Biochemist: The target is glutamate 5-kinase from Bradyrhizobium, possibly just one domain of it, and the binder is a nanobody.

Target sequence: MLAEDLQGDIAELLDDPDYGRKVVLRREVPGTYDETTGATAPATQLSNTTRGLLLGYRDSLVDGTLIKRGDRKCILRVKGMTMSPQETDLLDVFDKTGKVITDTYTVVSFKTGELGGVPYLYTLQVRK

Starting nanobody: QVQLVESGGGLVQPGGSLRLSCAASRSIASSFTTGWYRQAPGKERESVASHRRYYPPEYADSVKGRFTISRDNAKNTVYLQMNSLKPEDTAVYYCTTYNRIINLHSWGQGTQVTVSS

Computed backbone of the complex, before any changes:
Amino acid sequence: MLAEDLQGDIAELLDDPDYGRKVVLRREVPGTYDETTGATAPATQLSNTTRGLLLGYRDSLVDGTLIKRGDRKCILRVKGMTMSPQETDLLDVFDKTGKVITDTYTVVSFKTGELGGVPYLYTLQVRK
Amino acid sequence: QVQLVESGGGLVQPGGSLRLSCAASRSIASSFTTGWYRQAPGKERESVASHRRYYPPEYADSVKGRFTISRDNAKNTVYLQMNSLKPEDTAVYYCTTYNRIINLHSWGQGTQVTVSS
């Protein structure tokens, strides 16, 4: 089983509107200070559009510290992404039409599923 | 959550046939493993048939050649064709789905199959 096969299986699942939704992972990158001019460049935004599936955490895992009530697990399609998740990234979740944001979450933690060093899955813990 | 509802069970004479259906409340993508389990009175639940993507269907030895699992993804339905039924096949039959990628297990409530004269 190659990482590309797993990426394909995950894409098939998340591309199905019964499971996945359009999501946008985004991060503001602060502008850098230029010592020569004394000015700070404008902030920029990194973003990737992909597909995601939000799941609940089991009640037994909700402890009020690491996993809080209301936290969601979000599985992301890795195929086609150019950024890796980071804590404090924002995640916009869209409705089935892909035109309306229904929720925006903050990434609390993440993990990367890899096979042979190739990512095939990101799993996010997200919070409003 | 995928809700699964079995139908098609009933009373049938030995040698008869039944076709069980399992309707899923959501799409069951090809990456889902589908299966049928049964539990007879006083016995442990046992796997009867399963189908995993990229592999041929697997069957319990006791039903090979008599039972056939299939699915229709357009209808979100899994089937078990049961031929040459024997009294030993009497059990409650449960439909299952499992997706390893998202660790999502679903079970139906079961349908009774009784094979008796």

Where is the site?

Structural biologist: It covers a helix near the target's N-terminus, the adjoining loops and nearby strands. The structures and binding outcomes here all come from computation, not experiment. Numbering is sequential along each chain. Each round edits the best design so far, the parent sequence.

Biochemist: What comes of arginine in place of Tyr54 and aspartate in place of Asn103?

Structural biologist: The pair is expected to help and enters the parent sequence. In CDR2, tyrosine hydrogen-bonded to the target's Asp9; arginine forms a salt bridge there and reaches Asp5, hydrogen-bonding to its backbone. Positive charge plausibly suits this acidic helix. Position 103 has no steady contact either way, though neither edit is tested alone.

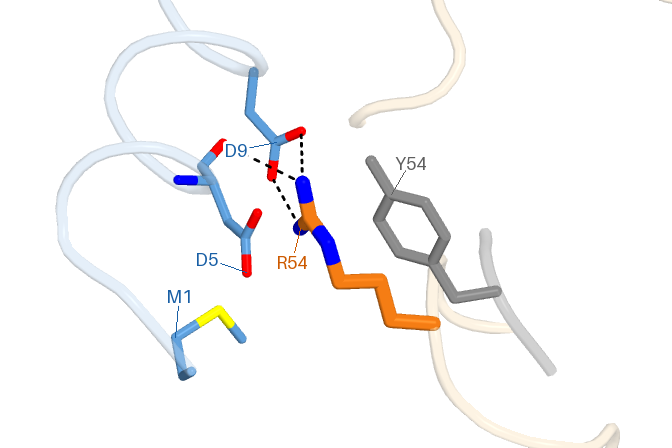
Arginine (orange) in place of Tyr54 (gray), with the target's Met1, Asp5 and Asp9 (blue). Here and below, any dashes link polar atoms that lie close in one sampled model; the text follows the consensus of the predictions, so the two can differ.

Biochemist: And tyrosine in place of Arg26, with tryptophan in place of Asp103?

Structural biologist: That is a poorer predicted binder. Arg26, in CDR1, hydrogen-bonds to the backbone of the target's Asp18 and lies against Tyr19. Tyrosine loses the bond and only grazes Tyr19, a possible cause. Trp103 finds no lasting partner.

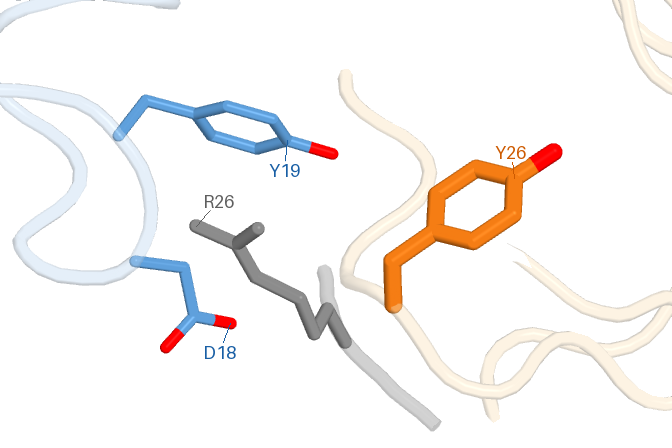
Tyrosine in place of Arg26, near the target's Asp18 and Tyr19.

Biochemist: Valine in place of Ser30, and serine in place of Arg54?

Structural biologist: This design is predicted to bind worse. Valine touches the target's Glu12 but cannot hydrogen-bond to it as Ser30 did. Ser54, short and uncharged, gives up the target's Asp5 and Asp9. Either loss could matter.

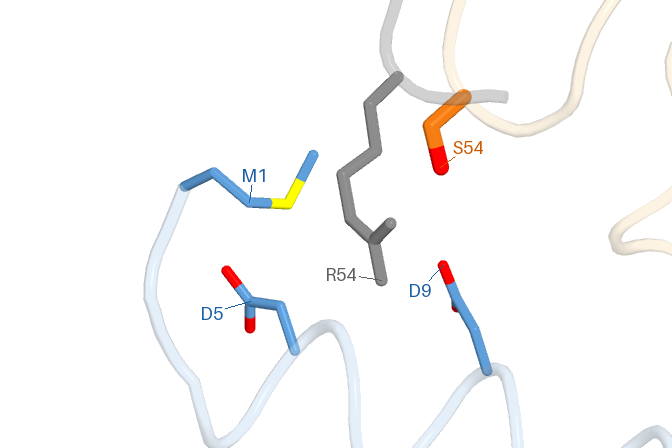
Serine in place of Arg54, near the target's Met1, Asp5 and Asp9.

Biochemist: What about tyrosine in place of Arg26, now with arginine in place of Ser30?

Structural biologist: Together they are expected to hurt. Arg30 turns a hydrogen bond with the target's Glu12 into a salt bridge, but Tyr26 again misses the backbone of the target's Asp18. That recurring loss suggests Arg26 matters, without isolating it.

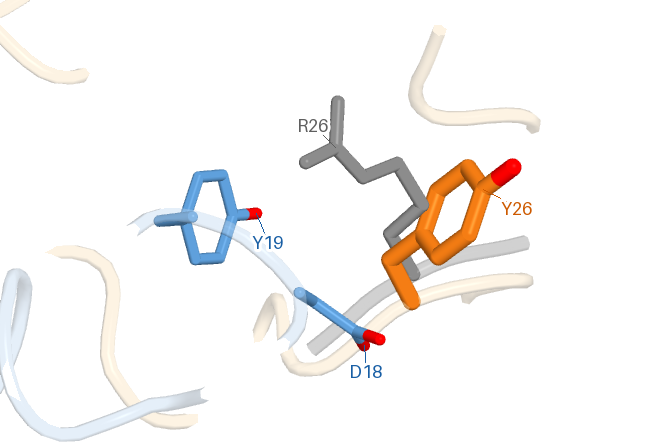
Tyrosine in place of Arg26, beside the target's Asp18 and Tyr19.

Biochemist: Asparagine in place of Ala29, and valine in place of Ile101?

Structural biologist: This is a better predicted binder and becomes the parent sequence. Ala29 had no steady contact, whereas the asparagine amide hydrogen-bonds to the target's Asp16 and Glu12 backbone. In CDR3, the smaller valine keeps isoleucine's packing against the target's Asp9, Ile10 and Leu13. The new bonds may explain the gain, although the edits come together and the binder's Arg53 loses its salt bridge to Glu12.

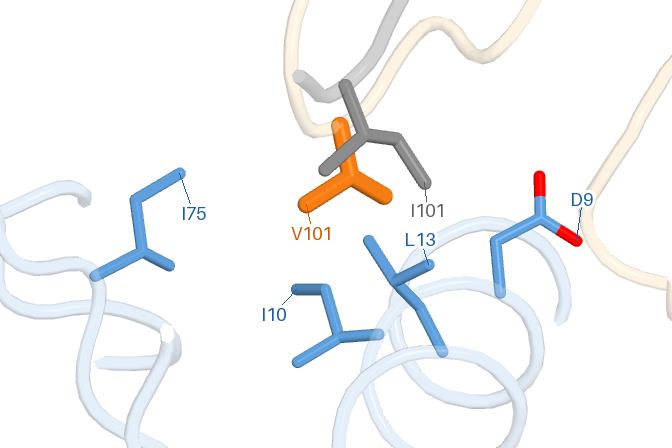
Valine in place of Ile101, with the target's Asp9, Ile10, Leu13 and Ile75.

Biochemist: How about asparagine in place of Arg52, with histidine in place of Ile102?

Structural biologist: The result is predicted to bind worse. Arg52 formed salt bridges with the target's Asp5 and Asp9, and Ile102 rested on its Leu13 and Leu55. Neither replacement holds a steady contact, so charge pairing and hydrophobic packing disappear together.

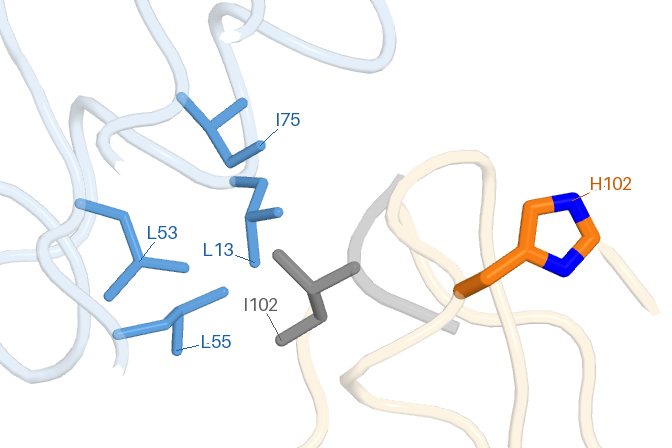
Histidine in place of Ile102, near the target's Leu13, Leu53, Leu55 and Ile75.

Biochemist: Isoleucine in place of Ser30, and leucine in place of Val101?

Structural biologist: That is a much poorer predicted binder. Ile30 meets the target's Glu12 as serine did, but Leu101 keeps Ile10 while losing Asp9 and Leu13. Valine and isoleucine both branch close to the backbone, a shape that may fit position 101 better.

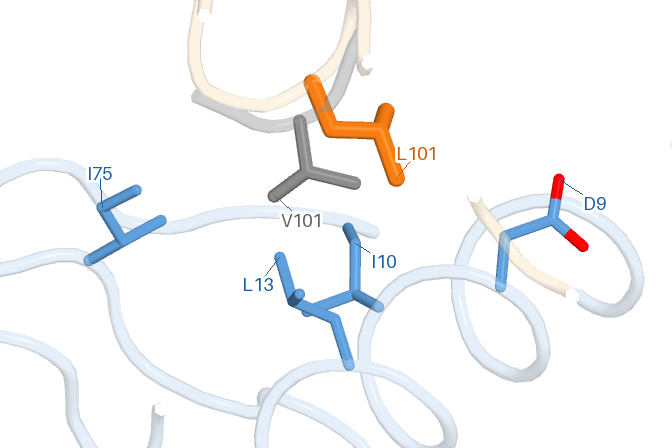
Leucine in place of Val101, with the target's Asp9, Ile10, Leu13 and Ile75.

Biochemist: Leucine in place of Phe32, plus glutamine in place of Ile102?

Structural biologist: These are expected to hurt badly. Phe32, in CDR1, lies against the target's Leu13 and Tyr19, which leucine merely brushes. Gln102 moves from the target's Leu13 and Leu55 to Leu53. Both edits appear to weaken the covering of a hydrophobic patch.

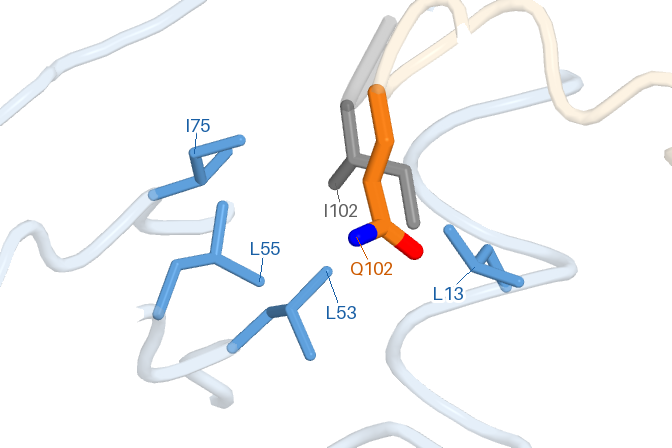
Glutamine in place of Ile102, near the target's Leu13, Leu53, Leu55 and Ile75.

Biochemist: And lysine in place of Ser30, with valine in place of Phe32?

Structural biologist: This one is predicted to bind far worse. Lys30 touches the target's Glu12 without forming a salt bridge. Val32 loses the target's Leu13 and Tyr19, and the binder's Ile102 also leaves Leu13. Position 32 may need the ring's reach.

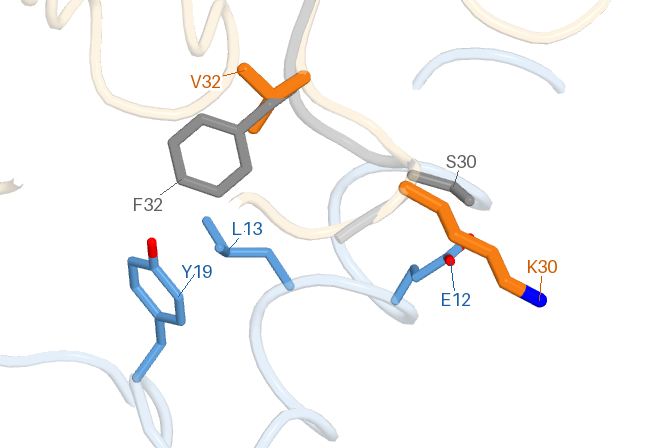
Lysine in place of Ser30 and valine in place of Phe32, with the target's Glu12, Leu13 and Tyr19.

Biochemist: Lysine in place of Arg53, and leucine in place of Ile102?

Structural biologist: They give a poorer predicted binder. Lysine forms salt bridges with the target's Asp9 and Glu12, where Arg53 had no steady contact in this parent sequence. Leu102 keeps the target's Leu13 but trades Leu55 for Tyr19. The contacts don't readily explain the decline.

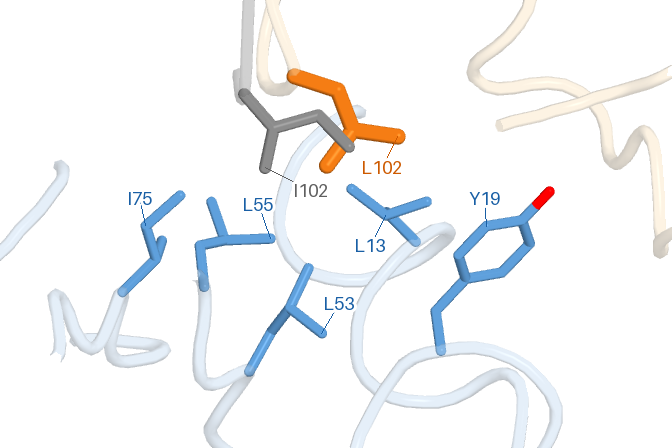
Leucine in place of Ile102, with the target's Leu13, Tyr19, Leu53, Leu55 and Ile75.

Biochemist: What of phenylalanine in place of both Asn99 and Ile102?

Structural biologist: The pair is expected to hurt greatly. Both original CDR3 residues sit against the target's Leu13. The rings might crowd that spot, but the nanobody can no longer be placed reliably, so this is conjecture.

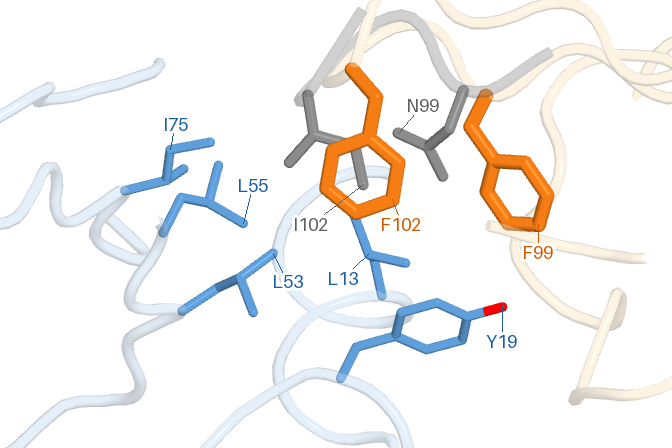
Phenylalanine in place of Asn99 and Ile102, near the target's Leu13, Tyr19 and Leu55.

Biochemist: Threonine in place of both Asn99 and Arg100?

Structural biologist: That is also predicted to bind much worse. In the parent sequence, Asn99 touches the target's Leu13, while Arg100 forms salt bridges with Asp5 and Asp9, hydrogen-bonds to the Asp5 backbone and leans on Leu6. Threonine lacks that charge and length, but without a trustworthy binding arrangement the cause stays uncertain.

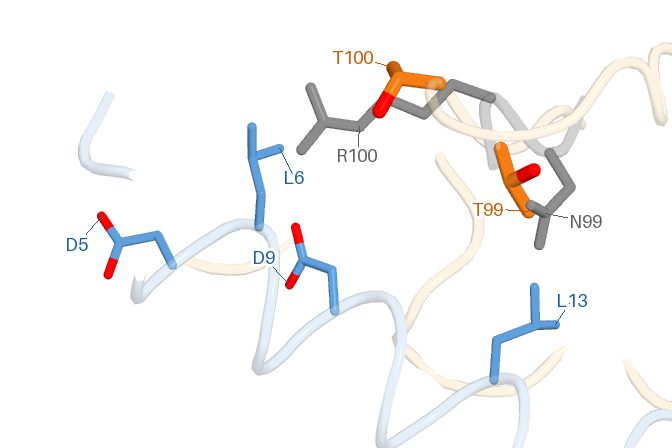
Threonine in place of Asn99 and Arg100, near the target's Asp5, Leu6, Asp9 and Leu13.

Biochemist: Isoleucine in place of Arg26, and phenylalanine in place of Arg100?

Structural biologist: It is a far poorer predicted binder. Ile26 still meets the target's Tyr19 and Phe100 its Leu6, but the arginines' hydrogen bonds and salt bridges vanish. Packing alone seems a poor substitute beside the target's aspartates.

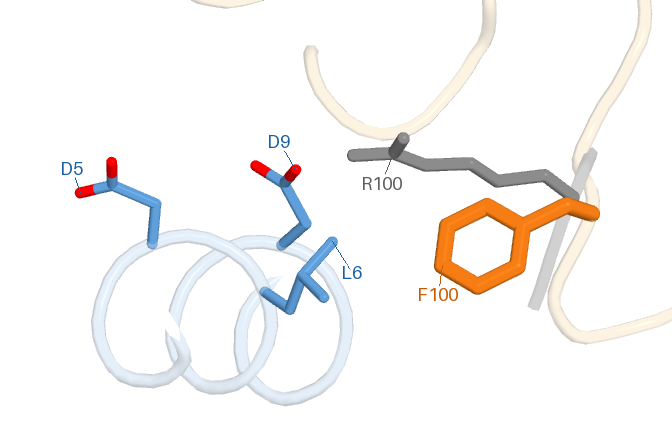
Phenylalanine in place of Arg100, with the target's Asp5, Leu6 and Asp9.

Biochemist: What does leucine in place of Asn29 do alone?

Structural biologist: It is expected to hurt. Leucine spreads across the target's Glu12, Leu13, Asp16 and Tyr19 but cannot make asparagine's hydrogen bonds, and the binder's Ser27 loses its bond to Asp16 too. This single edit suggests polar bonding matters more here than broad contact.

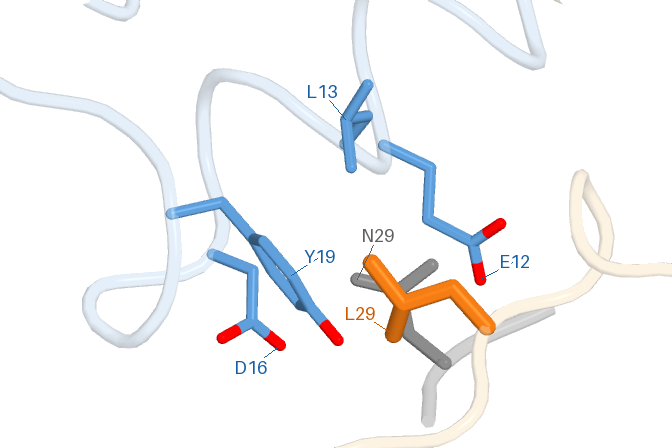
Leucine in place of Asn29, with the target's Glu12, Leu13, Asp16 and Tyr19.

Biochemist: And isoleucine in place of Asn99?

Structural biologist: That is predicted to bind far worse. Both residues touch the target's Leu13, so the local contacts don't explain it. Elsewhere, the binder's Arg52 loses its salt bridge to Asp5, while Arg53 gains one to Glu12. Perhaps asparagine helps shape CDR3.

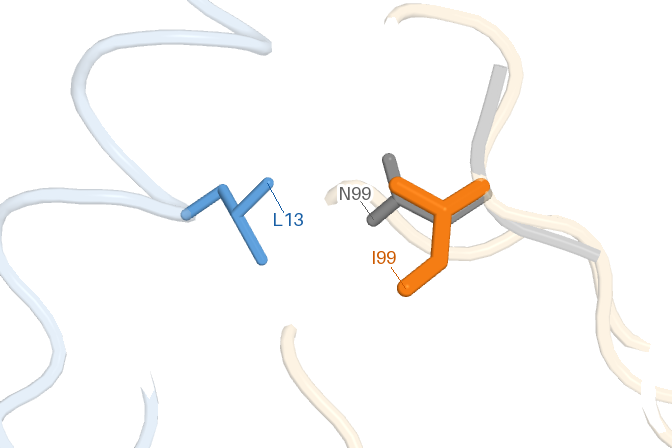
Isoleucine in place of Asn99, beside the target's Leu13.

Biochemist: Arginine in place of Ser27, with tyrosine in place of Phe32?

Structural biologist: The combination is a much poorer predicted binder. Arg27 replaces serine's hydrogen bond to the target's Asp16 with a salt bridge and keeps the backbone bond to Tyr19, but loses Asp18. Tyr32 gains a hydrogen bond to the target's Tyr19 while leaving Leu13. The new polar links apparently cannot make up for the lost fit.

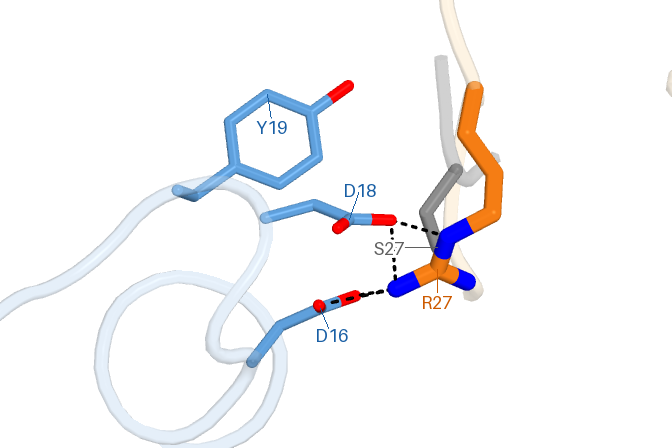
Arginine in place of Ser27, with the target's Asp16, Asp18 and Tyr19.

Biochemist: Leucine in place of Asn29, this time with phenylalanine in place of Arg54?

Structural biologist: This design is predicted to bind worse. Leu29 again trades hydrogen bonds to the target's Glu12 and Asp16 for packing. Arg54 only skims the target's Asp5 in this parent sequence, and phenylalanine has no steady contact. The leucine edit could account for the decline.

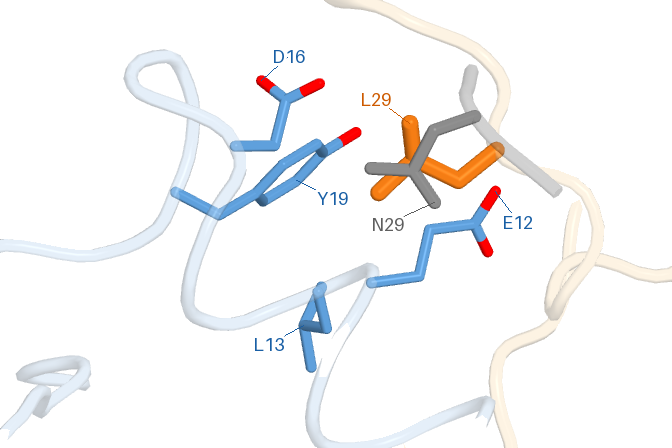
Leucine in place of Asn29, beside the target's Glu12, Leu13, Asp16 and Tyr19.

Biochemist: What about tyrosine in place of Arg52?

Structural biologist: It is expected to help and joins the parent sequence. Tyrosine gives up salt bridges to the target's Asp5 and Asp9, but packs against Met1 and Asp9 and hydrogen-bonds to the latter. The binder's Arg53 also gains contact with the target's Asp5 and Gly8 backbone. With other arginines supplying charge, a ring bearing a hydroxyl may fit better here, offering reach and surface that the earlier asparagine lacked.

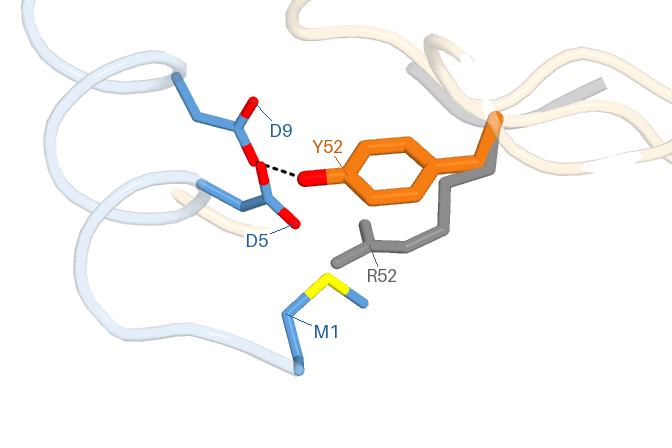
Tyrosine in place of Arg52, with the target's Met1, Asp5 and Asp9.

Biochemist: Which design is best overall?

Structural biologist: That one, carrying Asn29, Tyr52, Arg54, Val101 and Asp103. It is a far better predicted binder than the start, with moderate confidence in the modelled interface.

Final nanobody: QVQLVESGGGLVQPGGSLRLSCAASRSINSSFTTGWYRQAPGKERESVASHYRRYPPEYADSVKGRFTISRDNAKNTVYLQMNSLKPEDTAVYYCTTYNRVIDLHSWGQGTQVTVSS

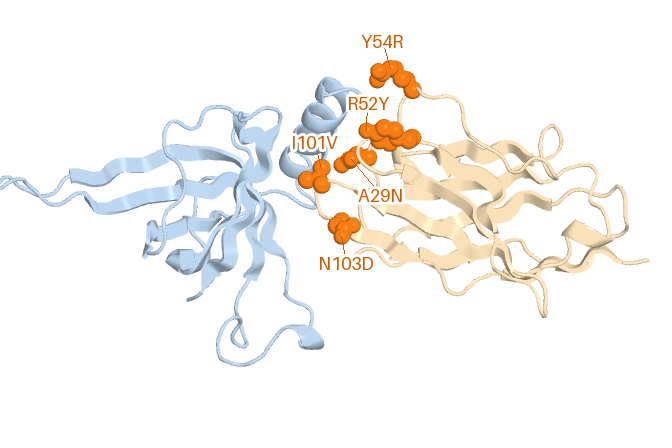
The whole final complex, with the target pale blue, the binder pale orange and side chains that differ from the start as orange spheres.

Biochemist: So what does this target want from a binder?

Structural biologist: The predictions favor positive charge and hydrogen bonding along its acidic helix. The binder's Arg53, Arg54 and Arg100 pair with the target's Asp5, Asp9 and Glu12, while Tyr52 packs against Met1 and bonds to Asp9. Toward the target's Glu12, Asp16 and Asp18, they favor the binder's long Arg26 and small, polar Ser27, Asn29 and Ser30.

On the target's hydrophobic patch of Ile10, Leu13, Tyr19 and the neighbouring strands, shape seems decisive: phenylalanine at binder position 32, valine or isoleucine at 101, and isoleucine at 102, with asparagine kept at 99.

The predictions disfavor leucine at 29 and isoleucine at 99, each tested alone. Less certainly, because the edits were paired, they argue against shrinking Phe32, making position 102 polar, removing Arg26 or Arg100, and adding salt bridges at the expense of close fit.